# Minibinder mutations against an Imm63 family immunity protein

The starting design is a 72-residue helical minibinder that lays its first two helices against an Imm63 family immunity protein from Gordonia.

Target: MTDTDGDPQSRLDGLKLRLNEAVRHFEQVAGEKVRRAELPGEFPDSPGGFLSVDPDGRYRFEIRERGEPTALIVSDRIDEVVLGVMSDVASSHAQSAALRHPDYESVNDARRLWFPRWSRLMHSLSPEWGRHTDREISEILKTYPFD

Starting design: EMTPKERVAKIAQKIKGFFPYSSSEVFEELAEIVKKQGLSKEEMKELIELLEEHFKKHGFKGYEEFIELLKE

Modelled complex:
Amino acid sequence: MTDTDGDPQSRLDGLKLRLNEAVRHFEQVAGEKVRRAELPGEFPDSPGGFLSVDPDGRYRFEIRERGEPTALIVSDRIDEVVLGVMSDVASSHAQSAALRHPDYESVNDARRLWFPRWSRLMHSLSPEWGRHTDREISEILKTYPFD
Amino acid sequence: EMTPKERVAKIAQKIKGFFPYSSSEVFEELAEIVKKQGLSKEEMKELIELLEEHFKKHGFKGYEEFIELLKE
Repeated sequence: MTDTDGDPQSRLDGLKLRLNEAVRHFEQVAGEKVRRAELPGEFPDSPGGFLSVDPDGRYRFEIRERGEPTALIVSDRIDEVVLGVMSDVASSHAQSAALRHPDYESVNDARRLWFPRWSRLMHSLSPEWGRHTDREISEILKTYPFD
Repeated sequence: EMTPKERVAKIAQKIKGFFPYSSSEVFEELAEIVKKQGLSKEEMKELIELLEEHFKKHGFKGYEEFIELLKE
């Protein structure tokens, strides 16, 4: 009888394994290293956020600033939480690339440089994640169009 | 020749495209770039006021970390 199946620690270990696989894949497709500080840490207020499993068995990814939660994903699906972490990683790497981009000084909105790179990185990780990112970009631009 | 207000507004425009999306690492890089512009104390104060006005207008959260880095 598998009486430990689905307990919170086993679920959390599975989530961390899936995240590690996604990080390795990102490093391959981006050609860039992901530093530990970019990833969920050991403490609730870690800069890269915090992963946990609630009593109902749902996966959680939370970011806190000065003790206050500023972002939260709760899902029954590991893939949705891993998407949330990797979307943050990819957007950070895309933004850093924009700061070094030859056109940085000439564009009127840095998002013209890093939104396409963010999308490309996410598509390289997964066509589904890429489509999700494209929809997110569309929604952002409806509210905050390019300058 | 660009006035101090025009210079500050141009720098603010360069910053706006990174919010509300940024990570702590991007904030550090961006703050270093801004500090290298050599803004006077008054120019930096005006920049911070413009940015906070923009962030409040759009309801952006999480920008306080970046503002603190600019003040260092």

Binder Phe18 nestles among the target's Gln95, Leu99, Tyr104, Ala110 and Trp114, while binder Tyr21 rests against Trp114 and Ile140. The second helix runs past target Ser92, Ser96 and Arg100.

All structures and binding changes here come from a computational model, not from measurement. Each mutant is compared with the working design, the best so far. Mutations are in the binder, and the residues they contact are the target's.

## Lys14Arg, Phe18Trp, Ser23Ala, Glu68Asp

Lys14 bonds to the backbone of target Tyr104 and Glu105, Phe18 fills its pocket, Ser23 bonds to Ser92, and Glu68 grazes Arg66. Under these mutations, predicted binding is much worse. No reliable placement emerges, though tryptophan may be too bulky for the pocket.

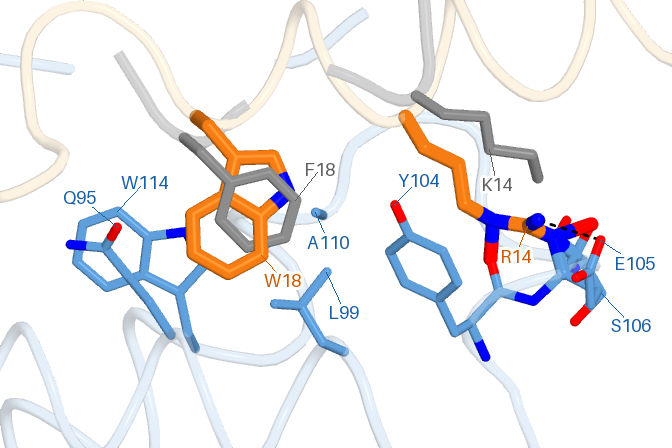
Phe18Trp and Lys14Arg near target Leu99, Tyr104 and Trp114, with old side chains gray, new ones orange and target residues blue. The close-ups each come from a single predicted structure, whose polar contacts are dashed; the description keeps to bonds found in a majority of the models.

## Tyr21Phe, Ser23Arg, Glu25Tyr, Val26Leu

Tyr21 lies against target Trp114, and Ser23 and Val26 meet Ser92. Glu25 pairs with Arg35 but sits near the like-charged Glu38. With these changes, modelled affinity moves upward, and this becomes the working design.

Arg23 reaches Ile63 and forms a salt bridge with Asp88. Tyr25 covers Ala37, Glu38 and Pro47 and hydrogen-bonds to Ser92. Phe21 stays against Trp114 and Ile140, and Leu26 touches Gln95. Trading charge repulsion for a broad ring contact plausibly helps, as may the new ion pair.

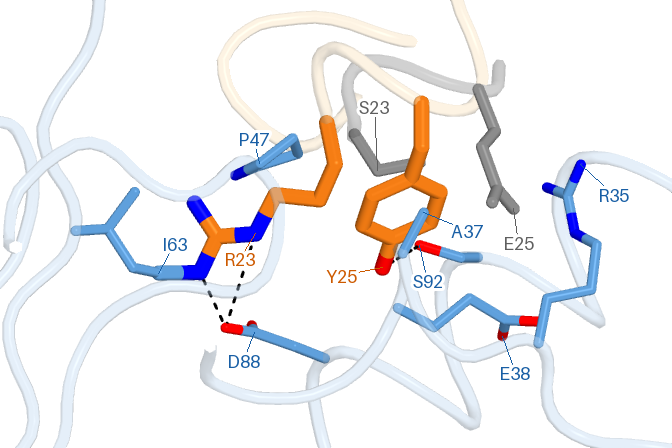
Glu25Tyr and Ser23Arg with target Glu38, Pro47, Asp88 and Ser92.

## Gln13Asn, Arg23Leu, Lys61Arg, Glu64Gln

Gln13 bonds to target Asp147, Arg23 pairs with Asp88, Glu64 pairs with Arg66, and Lys61 is peripheral. For this mutant, we'd expect far weaker binding than the working design's. The binder shifts, with Leu23 against Ser92 and Asn13 hardly reaching Asp147. Losing the salt bridges at 23 and 64 may outweigh a new one from binder Glu68 to Arg66.

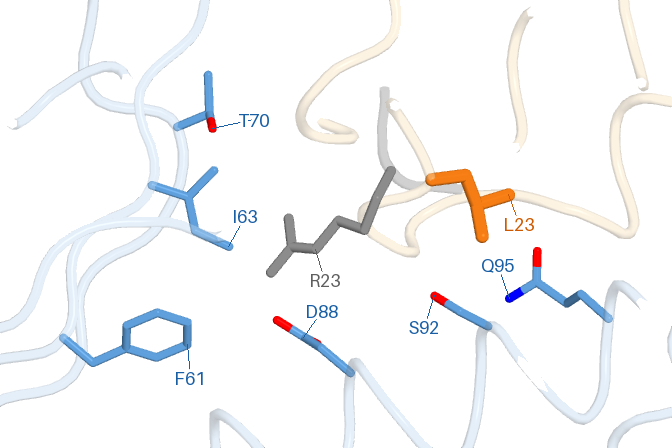
Arg23Leu with target Ile63, Asp88 and Ser92.

## Phe21Tyr, Tyr25His, Glu29Trp

Phe21 contacts target Trp114 and Ile140, Tyr25 covers the Pro47 patch, and Glu29 engages Ser96 and Arg100. The model suggests these mutations leave affinity lower than before. Tyr21 adds a hydrogen bond to Arg111, but His25 only skims its patch and Trp29 loses glutamate's polar bonds. These losses probably dominate.

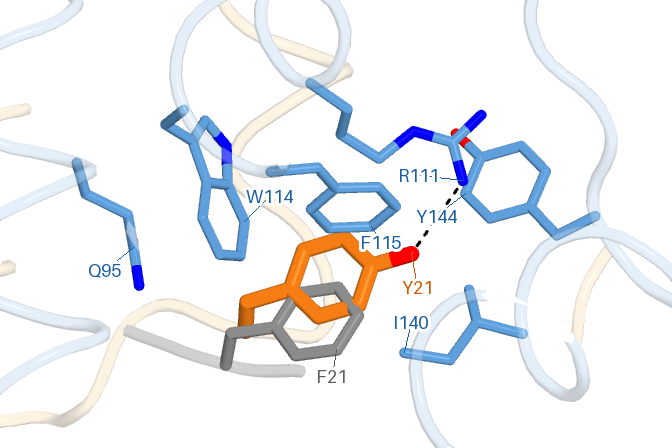
Phe21Tyr with target Arg111, Trp114 and Ile140.

## Phe21Leu, Gln37Arg, Gly62Pro

Phe21 sits against target Trp114 and Ile140, while Gln37 and Gly62 brush Glu105 and Glu65, respectively. Predicted binding is much worse in this mutant. Leu21 touches Trp114 and Trp118 but leaves Ile140, and Arg37 pairs with Glu105. Leucine may cover too little surface, or proline may strain the loop.

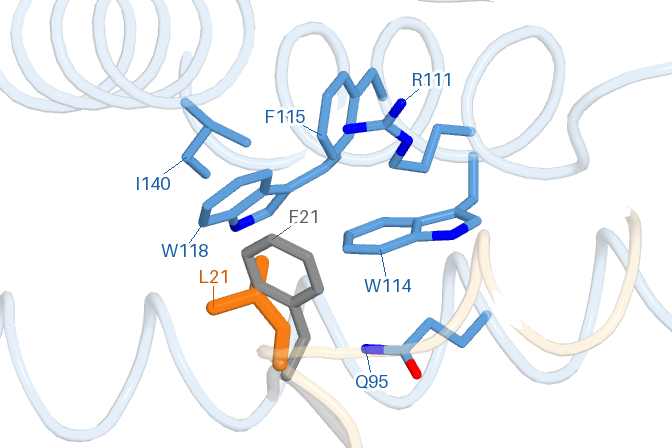
Phe21Leu with target Trp114, Trp118 and Ile140.

## Ile15Tyr, Arg23Phe, Leu26Phe, Lys61Arg

Arg23 pairs with target Asp88, Leu26 touches Gln95, and Ile15 and Lys61 make glancing contacts. Under these mutations, computed affinity drops sharply. The model cannot place the binder with confidence, perhaps because the salt bridge is gone and the added rings crowd the interface.

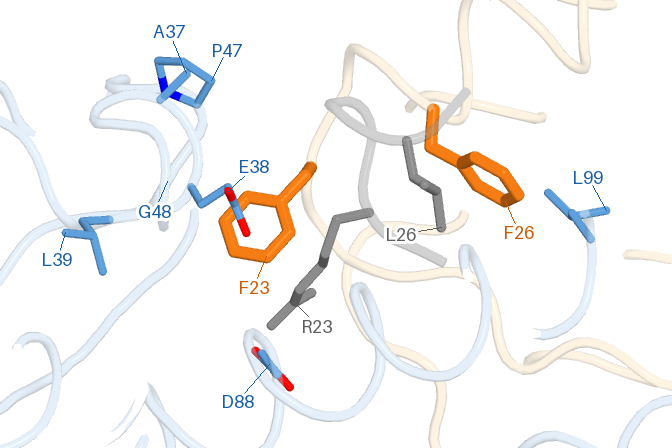
Arg23Phe and Leu26Phe with target Pro47, Asp88 and Leu99.

## Phe21Arg, Ser24Thr, Leu26Ala

Phe21 meets target Trp114 and Ile140, Ser24 skims Pro47 and Glu65, and Leu26 rests against Gln95. We'd expect this mutant to bind far more weakly than the working design. Arg21 pairs with Asp88 and Glu136 but abandons Ile140, Ala26 makes little contact, and binder Tyr25 loses Pro47. Salt bridges, which carry a cost in displaced water, apparently cannot replace the lost packing.

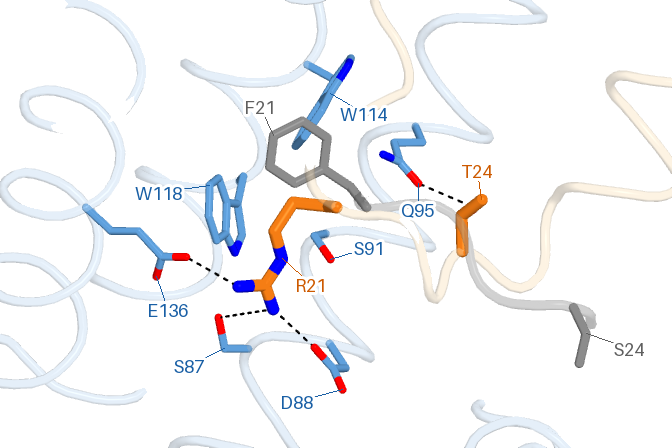
Phe21Arg and Ser24Thr with target Asp88, Trp114 and Glu136.

## Phe21Tyr, Ile33Ala

Phe21 lies against target Trp114 and Ile140, and Ile33 against Leu99 and Tyr104. The model suggests this pair leaves affinity higher than before, and both mutations are carried forward.

Tyr21 extends the ring's contacts to Arg111, while Ala33 keeps only Leu99. The wider reach may help, though the contacts do not explain any benefit from alanine. The result suggests that Phe21Tyr was not the problem when combined with Tyr25His and Glu29Trp.

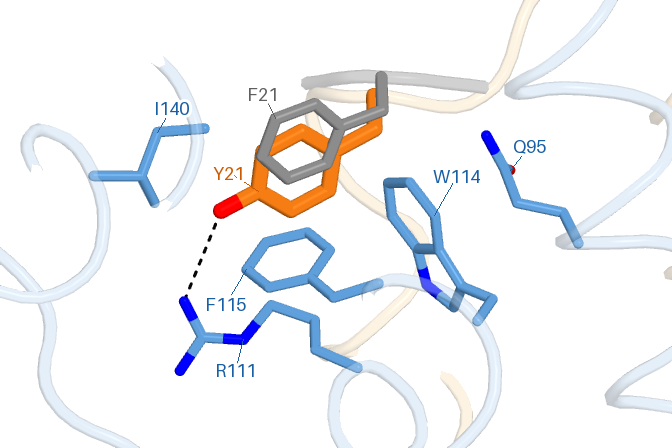
Phe21Tyr with target Arg111, Trp114, Phe115 and Ile140.

## Lys10Asn, Gln13Phe, Ser22Gln, Gln37Leu

Lys10 and Gln37 hydrogen-bond to target Glu105, Gln13 bonds to Asp147, and Ser22 grazes Gln95. With these mutations, predicted binding is much worse. Phe13 leans against Asn108 and Asp147, but the hydrogen bonds at 10, 13 and 37 disappear. This acidic edge probably prefers polar partners long enough to reach it.

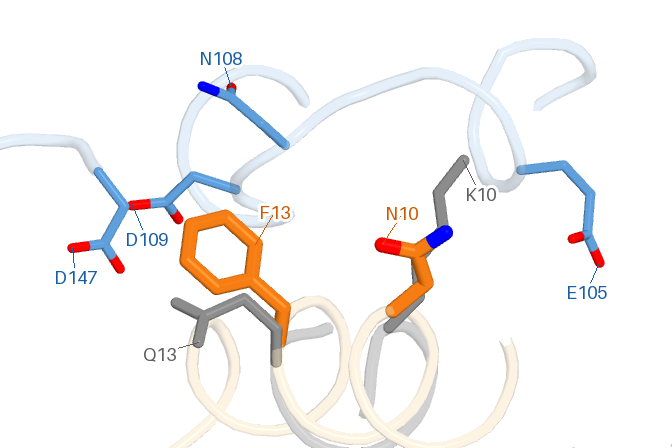
Gln13Phe and Lys10Asn with target Glu105, Asn108 and Asp147.

## Tyr21Val, Arg23Leu, Leu26Tyr

Tyr21 spans target Arg111, Trp114 and Ile140, Arg23 now pairs with both Glu65 and Asp88, and Leu26 touches Gln95. Modelled affinity moves steeply downward under these changes. No dependable binding arrangement is found, possibly because a ring and a charged anchor are removed together.

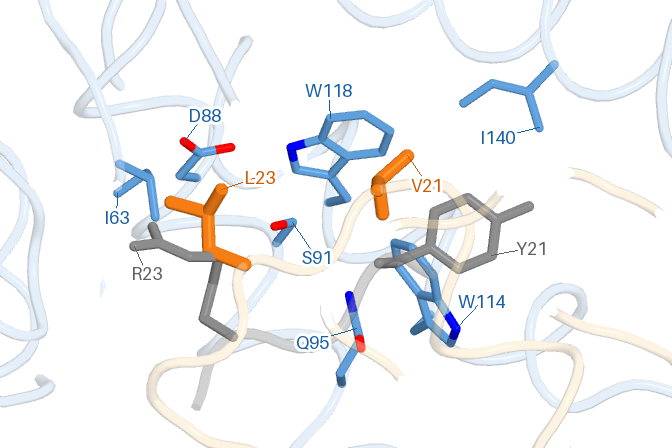
Tyr21Val and Arg23Leu with target Asp88, Trp114 and Ile140.

## Ile15Leu, Gly17Phe, Tyr25Met, Ala33Val

Ile15 grazes target Tyr104, Gly17 bonds through its backbone to Trp114, Tyr25 covers the Pro47 patch, and Ala33 touches Leu99. Expected binding is far weaker than the working design's. Phe17 meets Asp109, Arg111 and Asp147 without the Trp114 bond, and Met25 retains only Glu38. Methionine offers neither tyrosine's flat face nor its hydroxyl, a likely part of the loss.

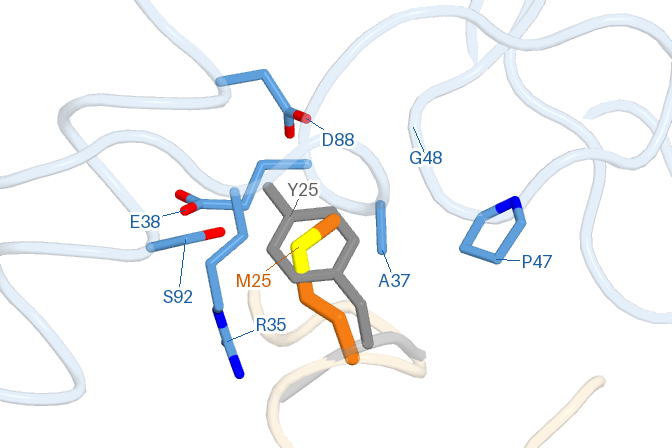
Tyr25Met with target Glu38, Pro47 and Ser92.

## Gly17Ala, Tyr21Ile, Glu29Met

Gly17 and Tyr21 both engage target Trp114, and Glu29 bonds to Ser96 and Arg100. The model puts this mutant's affinity much lower than before. Ala17 touches Ala110 and Arg111 but loses the backbone bond, Ile21 keeps only Trp114, and Met29 makes no polar bonds. Any of these could contribute.

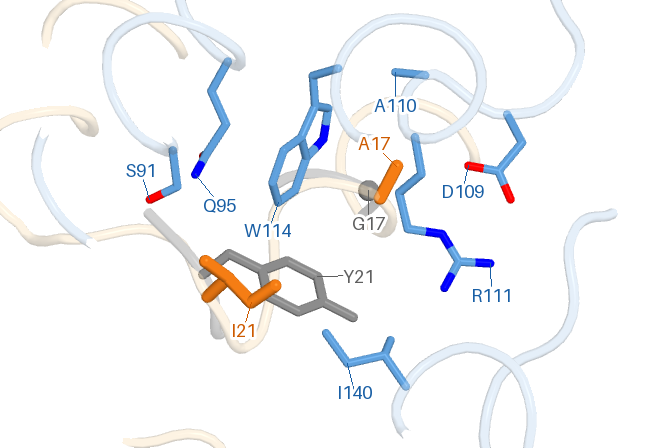
Tyr21Ile and Gly17Ala with target Ala110, Arg111 and Trp114.

## Gly17Met, Ser24Asn, Gly62Lys

Gly17 bonds to target Trp114, Ser24 bonds to target Glu65, and Gly62 brushes that same glutamate. Under these mutations, computed binding is much worse. Lys62 pairs with Glu65, but both hydrogen bonds go, and Met17 lies against Asp109 and Arg111. A side chain at 17 may prevent the first helix from settling closely.

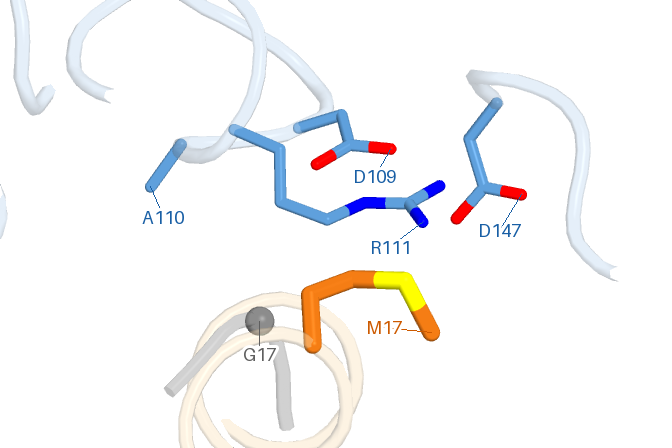
Gly17Met with target Asp109, Ala110 and Arg111.

## Tyr21Asp, Ser22Asn, Leu26Thr, Gln37Ser

Tyr21 lies against target Trp114 and Ile140, Ser22 and Leu26 sit by Gln95, and Gln37 bonds to Glu105. Predicted affinity falls a long way with these changes. The binder's position becomes uncertain, and a small charged aspartate seems poorly suited to the largely nonpolar site at 21.

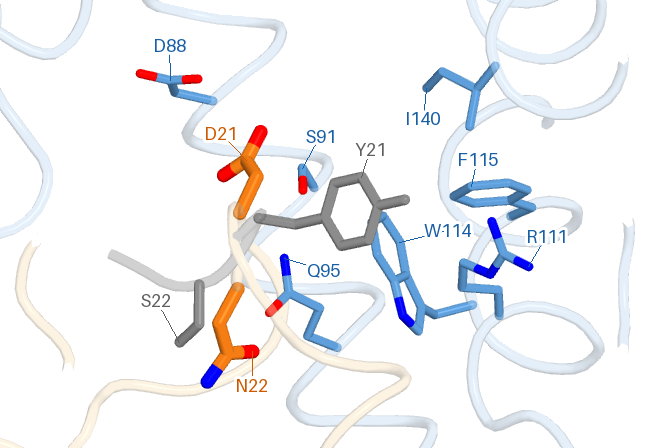
Tyr21Asp and Ser22Asn, laid onto the earlier design's pose, with target Gln95, Trp114 and Ile140.

## Phe18Asn, Ser22Met, Glu65Asn

Phe18 occupies the pocket bounded by target Gln95, Leu99, Tyr104, Ala110 and Trp114. Ser22 grazes Gln95, and binder Glu65 grazes Arg66. For this mutant, we'd expect stronger binding than the working design's, and it takes over that role.

Asn18 hydrogen-bonds to Gln95 and Trp114, while Met22 and Asn65 remain marginal. Binder Gly17 loses its Trp114 bond, but Lys10 and Lys14 gain bonds to the backbone of target Ser106 and Val107, respectively. The small amide may satisfy the pocket's polar groups and let the helix reseat, although its effect is not isolated.

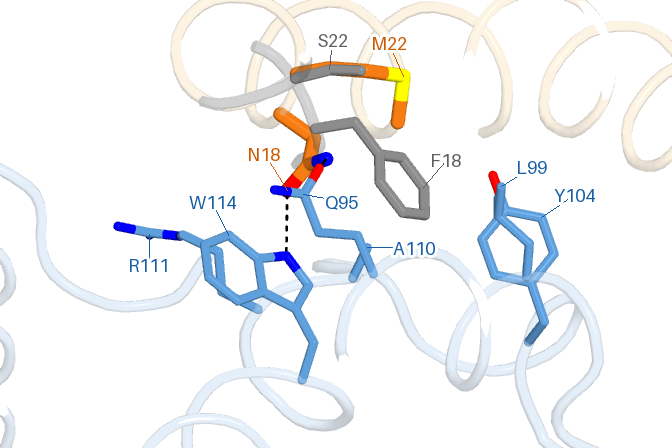
Phe18Asn and Ser22Met with target Gln95, Tyr104 and Trp114.

## Lys14Gln, Glu29Phe

Lys14 bonds to the backbone of target Tyr104 and Val107, and Glu29 now engages Arg35 and Ser96. The model suggests this pair leaves affinity far lower. Gln14 preserves the backbone bonds but loses packing against Val107, and Phe29 makes only faint contact. Removing either charge could be responsible.

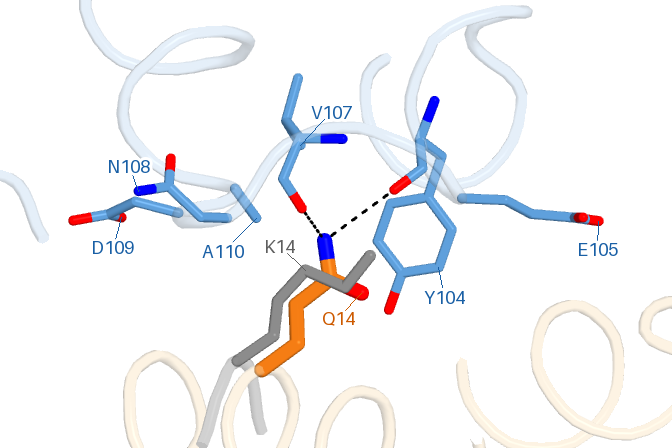
Lys14Gln with target Tyr104, Glu105 and Val107.

## Asn18Leu, Lys61Arg

Asn18 bonds to target Gln95 and Trp114, and Lys61 hovers near Glu68. Under these mutations, predicted binding is worse. Arg61 pairs with Glu68, while Leu18 trades its hydrogen bonds for contact with Tyr104 and Ala110, and binder Tyr21 loses Ile140. This fits a preference for polar bonding at 18.

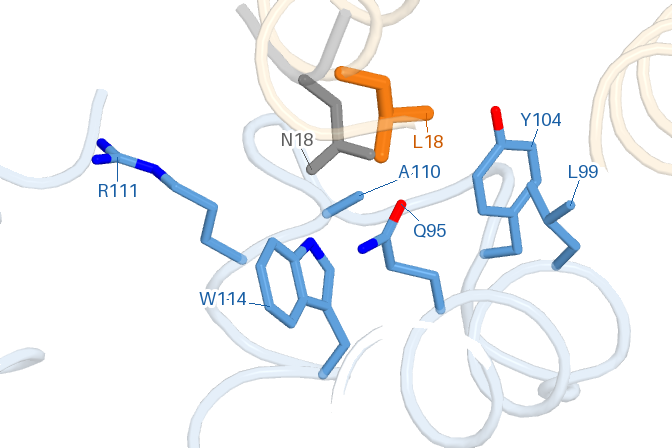
Asn18Leu with target Gln95, Tyr104, Ala110 and Trp114.

## Gln13Leu, Tyr21Phe, Met22Glu, Asn65Tyr

Tyr21 now hydrogen-bonds to target Arg111, while Gln13, Met22 and Asn65 are only lightly engaged. With these changes, computed affinity moves far downward. No trustworthy complex emerges. Phe21 was tolerated earlier, so the lost hydroxyl may not be the whole cause, and the contacts offer no clear answer.

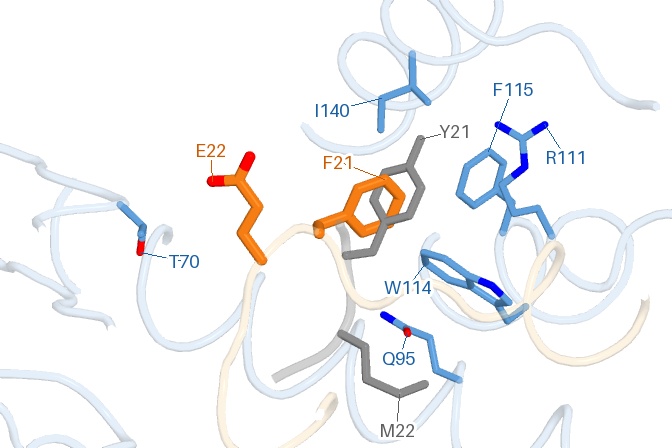
Tyr21Phe and Met22Glu with target Gln95, Arg111 and Trp114.

## Lys14Met, Asn18Met, Tyr25Ser, Leu26Gln

Lys14 bonds to the target backbone, Asn18 to Gln95 and Trp114, and Tyr25 to Ser92, which Leu26 also touches. We'd expect much weaker binding than the working design's. The binder moves, with both methionines against Leu99 and Ala110, Ser25 retaining only Pro47, and Gln26 bonding to the Asp88 backbone. Nonpolar contact seemingly cannot replace the bonds that position the helices.

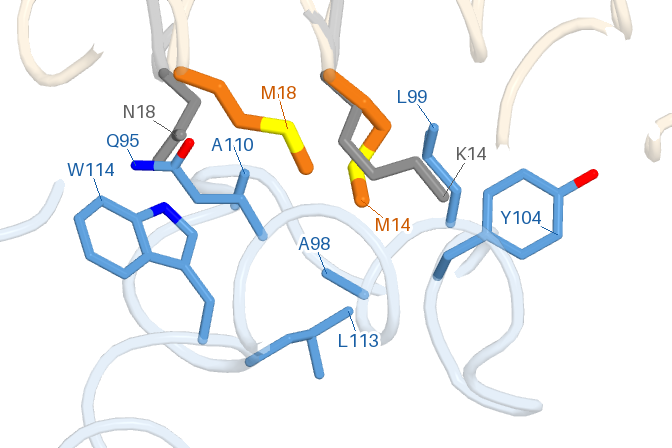
Lys14Met and Asn18Met, with the old binder laid onto the new pose, near target Leu99, Tyr104 and Ala110.

## The final design

The best design carries Phe18Asn, Ser22Met, Ser23Arg, Glu25Tyr, Val26Leu, Ile33Ala and Glu65Asn, with position 21 back at tyrosine. Its predicted binding is far better than the starting design's, and the interface is modelled with confidence.

Final design: EMTPKERVAKIAQKIKGNFPYMRSYLFEELAEAVKKQGLSKEEMKELIELLEEHFKKHGFKGYENFIELLKE

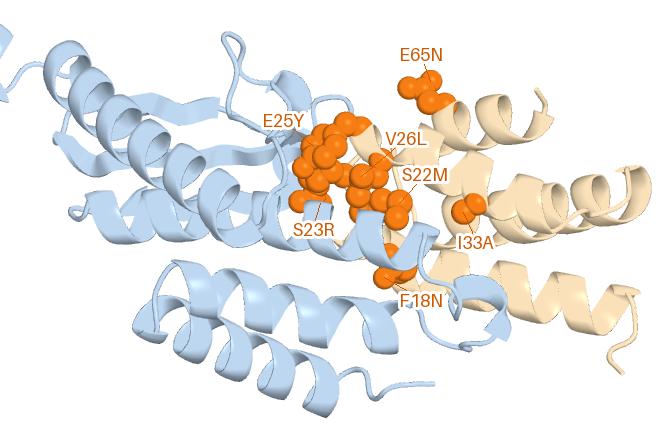
The whole final complex, with the target pale blue, the binder pale orange and side chains that differ from the start as orange spheres.

## What this target wants from a binder

Because mutations always come in groups, these preferences are inferred. On the first helix, the predictions favor lysines at 10 and 14 reaching the target's backbone around Tyr104 to Val107, glycine at 17, and a small amide at 18 bonding to Gln95 and Trp114. Position 21 favors an aromatic ring, preferably tyrosine, against Arg111, Trp114 and Ile140.

Further along, they favor arginine at 23 for the target's Glu65 and Asp88, tyrosine at 25 over Ala37, Glu38, Pro47 and Ser92, and glutamate at 29 for Ser96 and a nearby arginine. Leu26 supplies packing against Gln95, and Leu30 and Ala33 against Leu99.

The predictions disfavor side chains at 17, nonaromatic residues at 21, replacing Tyr25, and hydrophobic substitutes for the charges at 23 and 29. Extra salt bridges at the margins do not rescue mutants that give up these central features.